Side-chain edits at the interface of a minibinder with FabZ

The target was 3-hydroxyacyl-[acyl-carrier-protein] dehydratase FabZ from an Acidobacteriota bacterium: MINPKVMQRSEIETLIPHRPPFLWIDRVEELEPGVRCVAVKFVDPASPIFSGHFPAKPILPGVLLIEAVAQTAGVMLGSVAPQGNKKSAGEIALLASVNRFKFLKPVTPGQELRIETKKLTEAGKLACIGATVWVCEEMVASGELTVVSG

The starting design was a 92-residue minibinder: HKLTYSEFRFLSLLMLAYLLPDIDEYEVNAKLLEIYEEDGDTYMKSSVEIDGDEFYFIGNMDKGTIRMYTPDGEVYVLDLDEDGNYTFYKEN

Co-folded model of the target and the binder:
Amino acid sequence: MINPKVMQRSEIETLIPHRPPFLWIDRVEELEPGVRCVAVKFVDPASPIFSGHFPAKPILPGVLLIEAVAQTAGVMLGSVAPQGNKKSAGEIALLASVNRFKFLKPVTPGQELRIETKKLTEAGKLACIGATVWVCEEMVASGELTVVSG
Amino acid sequence: HKLTYSEFRFLSLLMLAYLLPDIDEYEVNAKLLEIYEEDGDTYMKSSVEIDGDEFYFIGNMDKGTIRMYTPDGEVYVLDLDEDGNYTFYKEN
Repeated sequence: MINPKVMQRSEIETLIPHRPPFLWIDRVEELEPGVRCVAVKFVDPASPIFSGHFPAKPILPGVLLIEAVAQTAGVMLGSVAPQGNKKSAGEIALLASVNRFKFLKPVTPGQELRIETKKLTEAGKLACIGATVWVCEEMVASGELTVVSG
Repeated sequence: HKLTYSEFRFLSLLMLAYLLPDIDEYEVNAKLLEIYEEDGDTYMKSSVEIDGDEFYFIGNMDKGTIRMYTPDGEVYVLDLDEDGNYTFYKEN
């Protein structure tokens, strides 16, 4: 039996330029290079985001899920060329657009996000990527990204 | 203090998050509009549309300042300092 590929933060940092506090995703649980990626993010109750948004009703701002999917897509695309390329030297996938990204349910402290990206099409330097975000078995966000690799 | 593209993208979303009300469901469209140079500095411009309301972001990547322009004509500023801390305020 083959276990899914699990990638910890130190390995993620070899594929994308993000570093704490801007590196949001915690680990990768599944990776098909250039095809599909599943990442996980624990929504830490101690995050300073919640001290101001909203003390009586802490909710993760939904737009920050866009960053989570962007980083997951970055891992997916960056994993295609691991040898000989210096992707970690500041090369990043530019997010050309986010299309019809829908936020369906609020995310609260203590929840664990499962973030899935799939490459839908590509043409030259452009890739269209489908994204979904889950808490347990419930979808909390979905949308599409167009990414430019350079 | 200089901004990276990753910082510009993340901090722009954070600025927007501070202003958004508690909304159950909404739809976002976003675009990177321009990357240009002016007076030796590099700038990035992006837009985020939320349920038809459009916000624009202009980052001076060399000085570490992001300006957010709201659909109501307000301007908010985020400044990133040398220590990686930021301030966020409405411009008068």

The site comprised a target helix bearing V63, L64, I66 and E67, a strand region from L94 to F103, and loops carrying H18, F22, W24, F54 and P61. The binder's first helix lay against the target helix and loops, and a connecting loop led into its first strand, which paired with the target strand. All structures and outcomes described here were predicted computationally, and none was tested by experiment. Each design was built on and compared with the template, the best design so far.

Changing I to K at position 23 and A to I at position 30 was predicted to strengthen binding. Loop position 23 made no stable contact either way. In the binder strand, I30 kept alanine's backbone hydrogen bond and side-chain contact with target V98 and also reached I66, suggesting better filling of a hydrophobic space. Both edits entered the template.

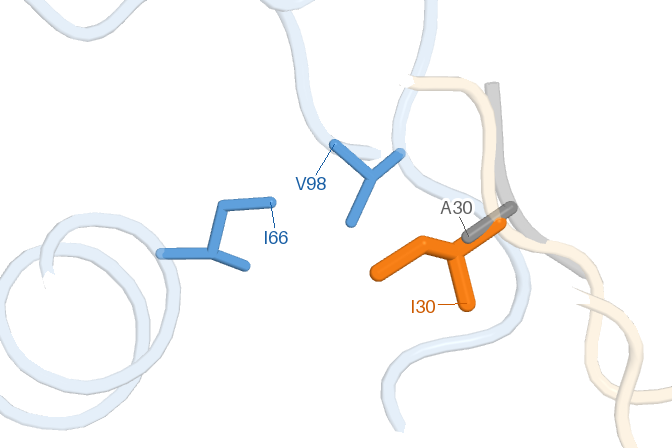
A to I at position 30, with the old side chain in gray, the new in orange and target I66 and V98 in blue. Only one of the repeated predictions is pictured each time, with dashes for its possible hydrogen bonds; a bond that most other predictions lack is treated as absent in the text.

The edits R to K at position 9 and D to W at position 24 were predicted to weaken binding. In the binder helix, K9 retained the salt bridge to target E67 but contacted L95 instead of A70. Binder W24 lay against target I59 and P106, whereas aspartate had only grazed the surface. Charge alone may not replace arginine's longer reach, although either edit could have been responsible.

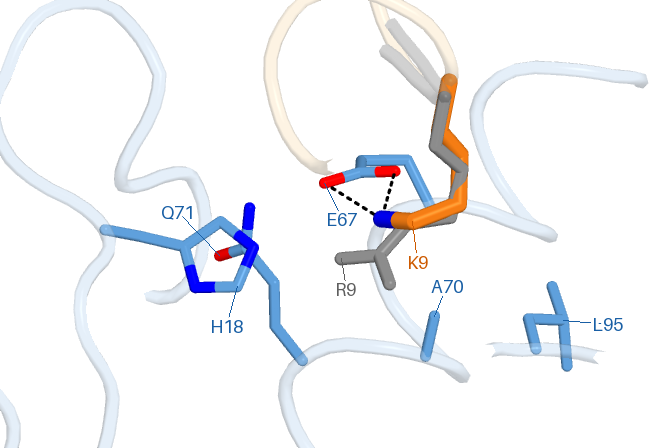
R to K at position 9, with target H18, E67, A70 and L95.

Predicted binding was essentially unchanged by P to E at position 21 and E to V at position 27. Binder E21 only brushed target F54, and V27 rested against target R100 and K102 as glutamate had. The template was retained.

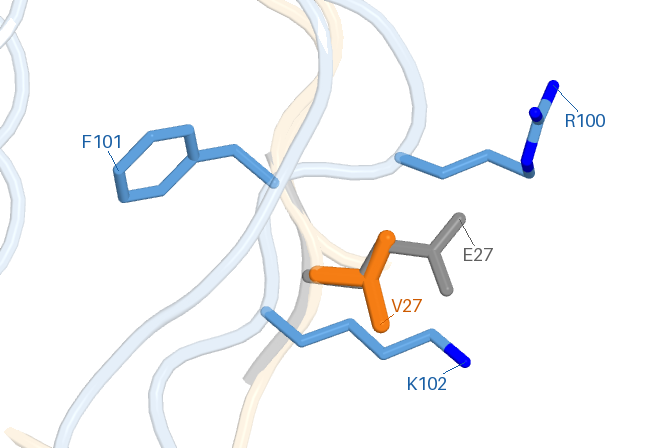
E to V at position 27, beside target R100, F101 and K102.

Combining E to Y at position 7 with Y to I at position 26 was predicted to weaken binding greatly. The binder adopted a different pose, and position 7 lost its faint contact with target F22. Binder I26 still paired with target F103 but lacked tyrosine's hydrogen bonds to the G62 and V63 backbone, which may have helped orient this template.

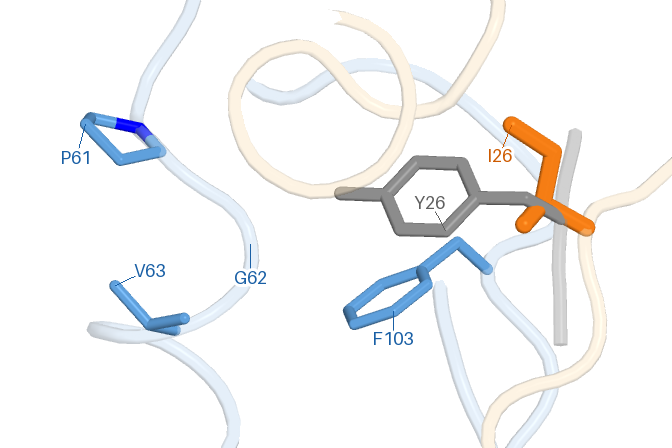
Y to I at position 26, with target G62, V63 and F103.

Two loop edits, P to I at position 21 and E to V at position 25, were predicted to strengthen binding. Unlike proline, binder I21 engaged target F54, while position 25 exchanged target L104 for F103. Covering these aromatic rings with nonpolar side chains may have outweighed the loss of binder Y26's hydrogen bonds to target G62 and V63. This design became the template.

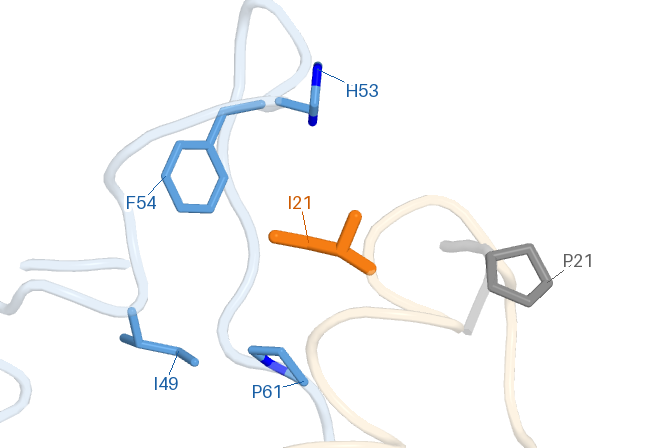
P to I at position 21 near target F54 and P61, with the old binder superimposed on the new pose.

Much weaker binding was predicted for L to F at position 13 with A to V at position 17. Binder F13 added target V63 to leucine's contacts with I66 and E67, while binder V17 kept target P61 but lost L64. This face of the binder helix may have had little room for larger side chains.

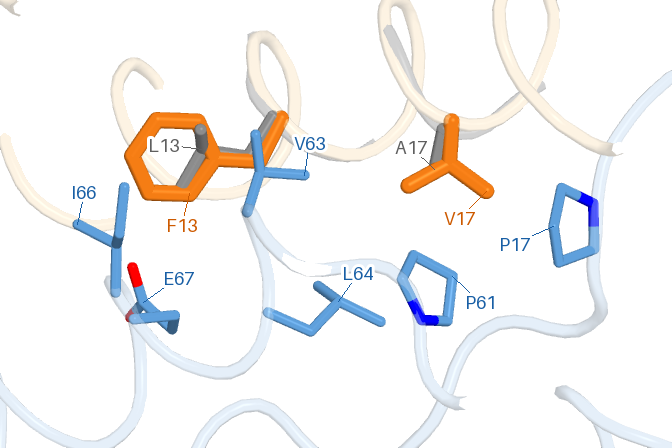
L to F at position 13 and A to V at position 17 near target P61, V63, L64, I66 and E67, with the old binder superimposed on the new pose.

A design with I to V at position 21 and Y to F at position 26 was predicted to bind more weakly. The shorter binder V21 scarcely reached target F54, while F26 kept its backbone bond and gained contact with target G62 and F103. Reduced coverage of F54 was a plausible cause.

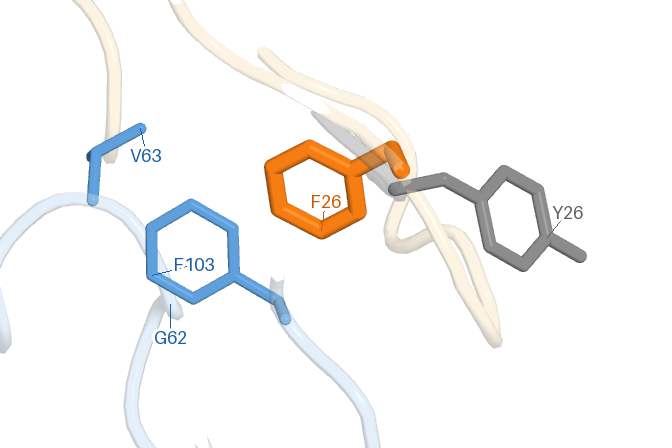
Y to F at position 26, with target G62, V63 and F103.

Together, A to L at position 17 and D to E at position 22 were predicted to weaken binding sharply. Binder L17 contacted target H53 and P61 but lost L64, and position 22 remained peripheral. As with valine, the result suggested that position 17 suited a small residue.

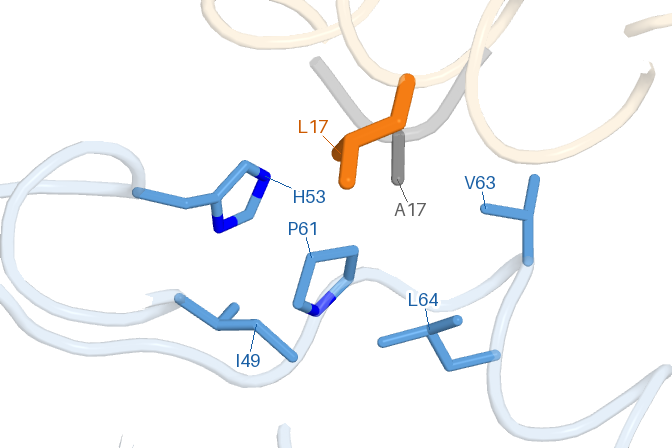
A to L at position 17, among target H53, P61 and L64.

Changing L to E at position 13 and L to Y at position 32 weakened predicted binding. Binder E13 placed a negative charge near target E67, probably an unfavorable pairing. In the binder strand, Y32 kept the backbone bond to target A96 but traded contact with L94 for L95.

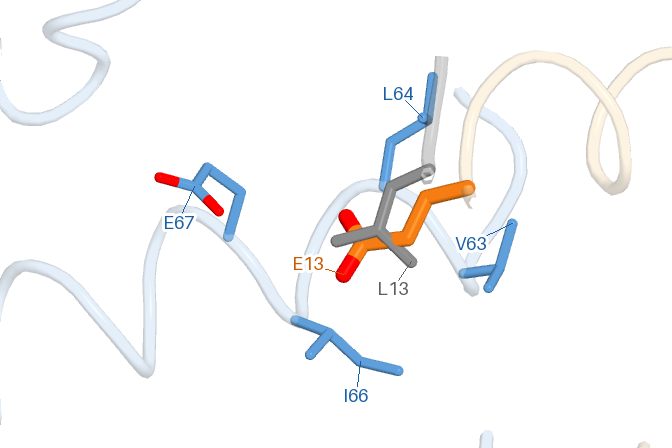
L to E at position 13, with target V63, I66 and E67.

Binding was predicted to weaken with Y to E at position 5 and I to A at position 30. Binder E5 lost tyrosine's contact and hydrogen bond with target L95, and binder A30 no longer reached target I66. Both edits removed nonpolar surface, so either could have contributed.

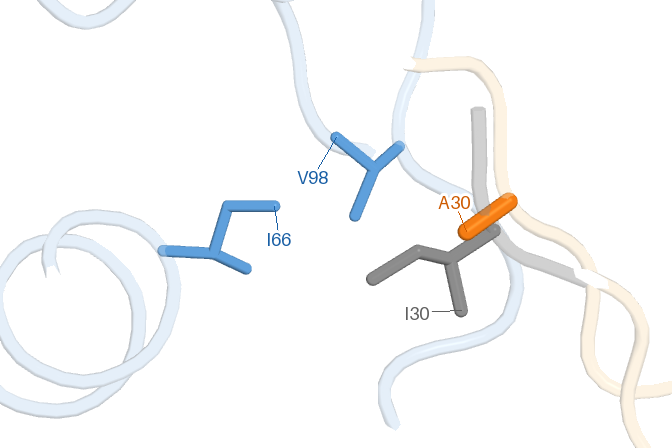
I to A at position 30, beside target I66 and V98.

The pair D to E at position 24 and S to Y at position 46 was predicted to strengthen binding. Neither original residue had a stable target contact, nor did E24. From the binder's second strand, Y46 lay against target L95 and hydrogen-bonded to its backbone, taking over both roles from binder Y5. Binder L14 also gained contact with target L64. Both edits were carried into the template.

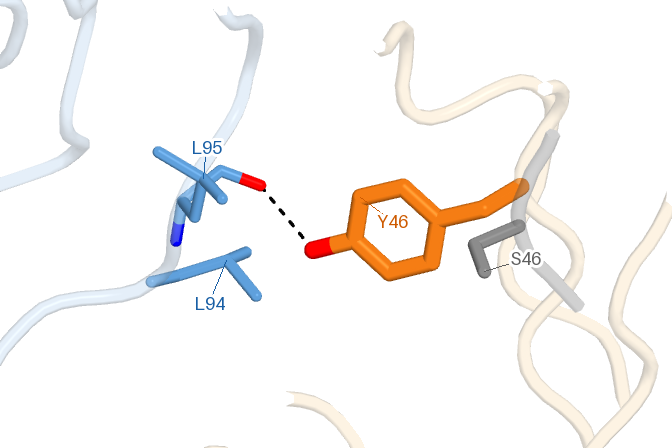
S to Y at position 46, with target L94 and L95.

Introducing T to L at position 4 and Y to F at position 46 was predicted to weaken binding. Binder L4 only skimmed target P17. Binder F46, lacking the hydroxyl, lost both interactions with target L95, and binder Y5 resumed them. The hydroxyl may therefore have held the Y46 ring against the target.

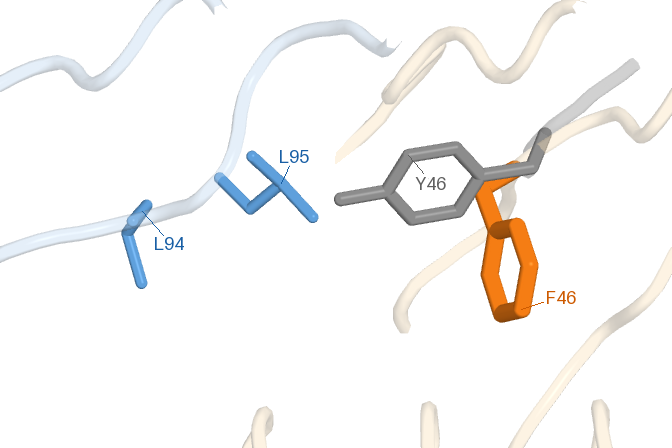
Y to F at position 46, with target L94 and L95.

A large loss of binding was predicted for L to F at position 13 with V to E at position 28. Binder F13 again added contact with target V63. Binder E28 kept valine's contacts but put a carboxylate against hydrophobic target I66 and F103. Burying that charge was probably costly, although its effect could not be separated from that of F13.

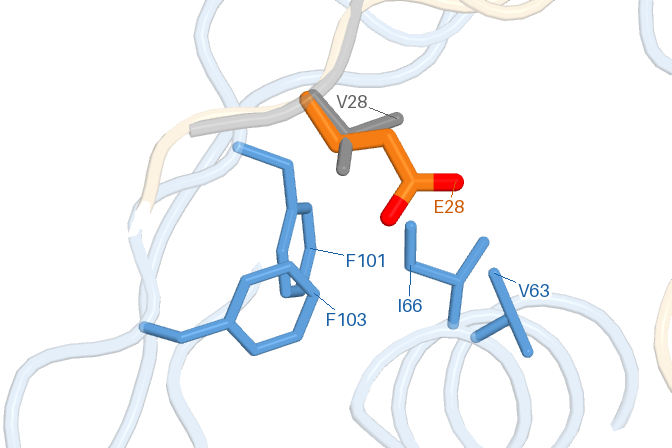
V to E at position 28, among target I66, F101 and F103.

The edits L to V at position 13 and D to Q at position 22 were predicted to weaken binding substantially. Binder V13 contacted target V63 and L64 instead of I66 and E67, while binder Q22 just grazed target K57. Valine's shorter reach and lower helix propensity may both have mattered.

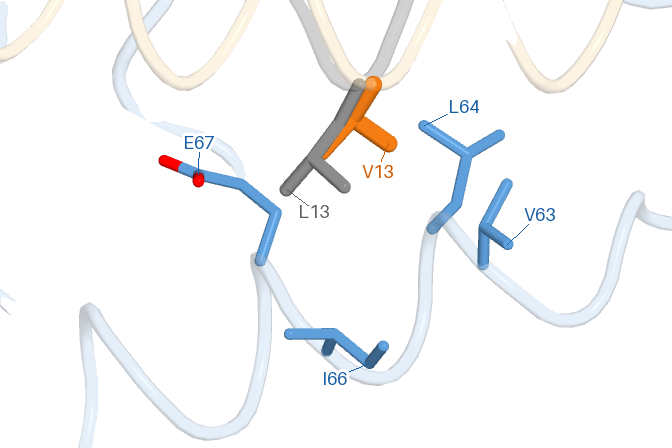
L to V at position 13, with target V63, L64, I66 and E67.

With Y to L at position 18 and V to A at position 28, predicted binding weakened. Position 18 had no stable target contact in either form. Binder A28 preserved the backbone bond to target F101 but lost I66 and F103, suggesting that strand pairing benefited from hydrophobic side-chain support.

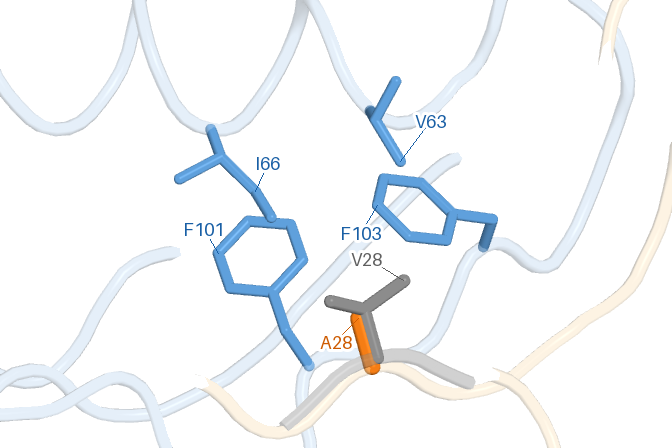
V to A at position 28, among target I66, F101 and F103.

Changing L to E at position 14 and N to L at position 29 was predicted to weaken binding greatly. The charged binder E14 largely lost leucine's contact with target L64. Binder L29 could not reproduce asparagine's side-chain hydrogen bond to the target R100 backbone. Either loss could have contributed.

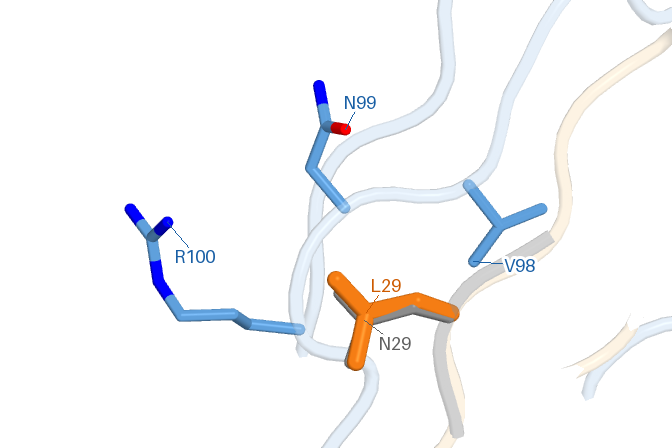
N to L at position 29, beside target V98, N99 and R100.

Far weaker binding was predicted for R to Q at position 9 with F to P at position 10. Binder Q9 lost all of arginine's stable contacts, including the hydrogen bond to target H18 and the salt bridge to E67. Binder P10 contacted target L95 instead of F22, W24 and E67, and the pose shifted. Proline may also have distorted the helix.

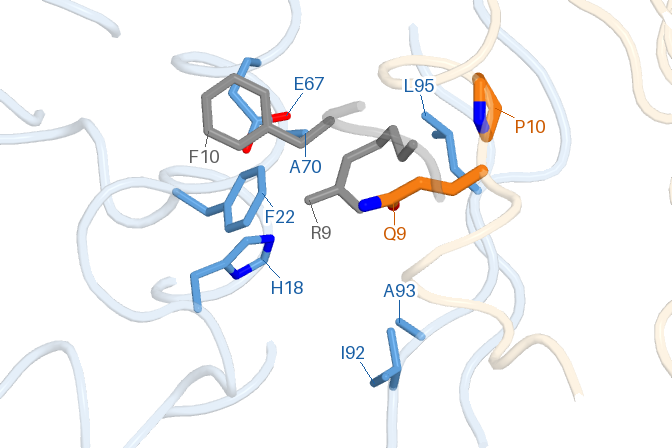
R to Q at position 9 and F to P at position 10, with target H18, F22, E67 and L95.

Pairing F to T at position 10 with L to Y at position 32 was predicted to weaken binding severely. Binder T10 kept target F22 and hydrogen-bonded to E67 but lost W24. Binder Y32 again exchanged target L94 for L95, and binder Y46 lost its hydrogen bond there. The new polar contact apparently did not compensate for these losses.

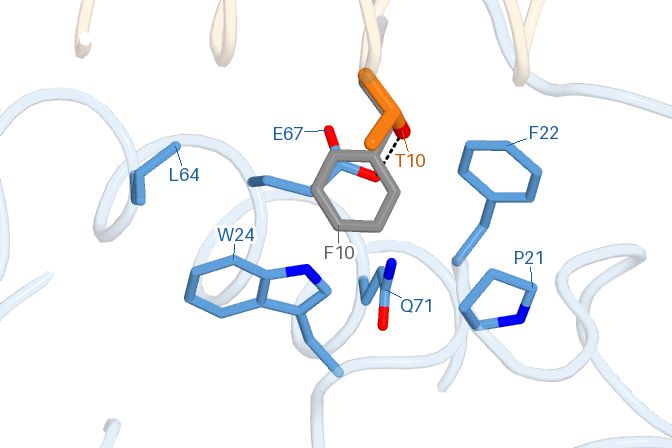
F to T at position 10, with target F22, W24 and E67.

The best design overall was the template carrying I21, K23, E24, V25, I30 and Y46: HKLTYSEFRFLSLLMLAYLLIDKEVYEVNIKLLEIYEEDGDTYMKYSVEIDGDEFYFIGNMDKGTIRMYTPDGEVYVLDLDEDGNYTFYKEN

It was predicted to bind much more strongly than the starting design, and its interface was modelled with confidence. The retained edits arrived in pairs, so their individual contributions remained uncertain, and binder K23 and E24 had no stable contacts that explained a benefit.

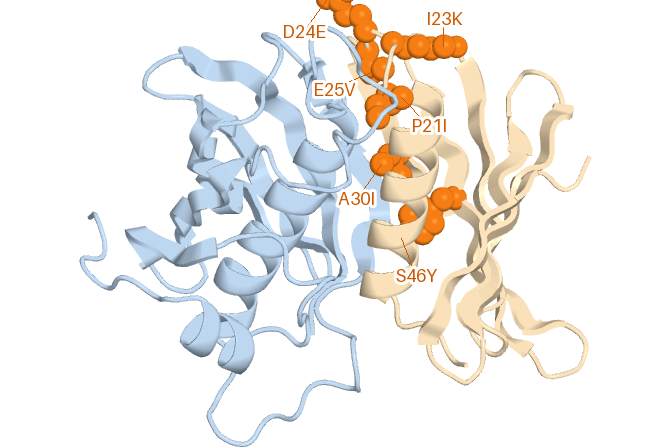
The final complex, with the target in pale blue, the binder in pale orange and side chains that differ from the start as orange spheres.

Overall, the predictions favored a closely fitted helix beside a paired strand. On the binder helix, they favored arginine at position 9 for target H18 and E67, phenylalanine at 10 for F22 and W24, leucines at 13 and 14 for I66 and L64, and a small alanine at 17. Along the binder strand, they favored backbone pairing supported by aliphatic residues at 28, 30 and 32, with a hydrogen-bonding asparagine at 29. They also favored nonpolar binder I21 and V25 against target F54 and F103, retention of binder Y26, and a tyrosine at 46 bonded to the target L95 backbone. The paired edits argued against acidic residues at binder positions 13, 14 and 28, extra bulk at 13, 17 and 32, shorter side chains at 13, 21, 28 and 30, and proline or threonine at 10.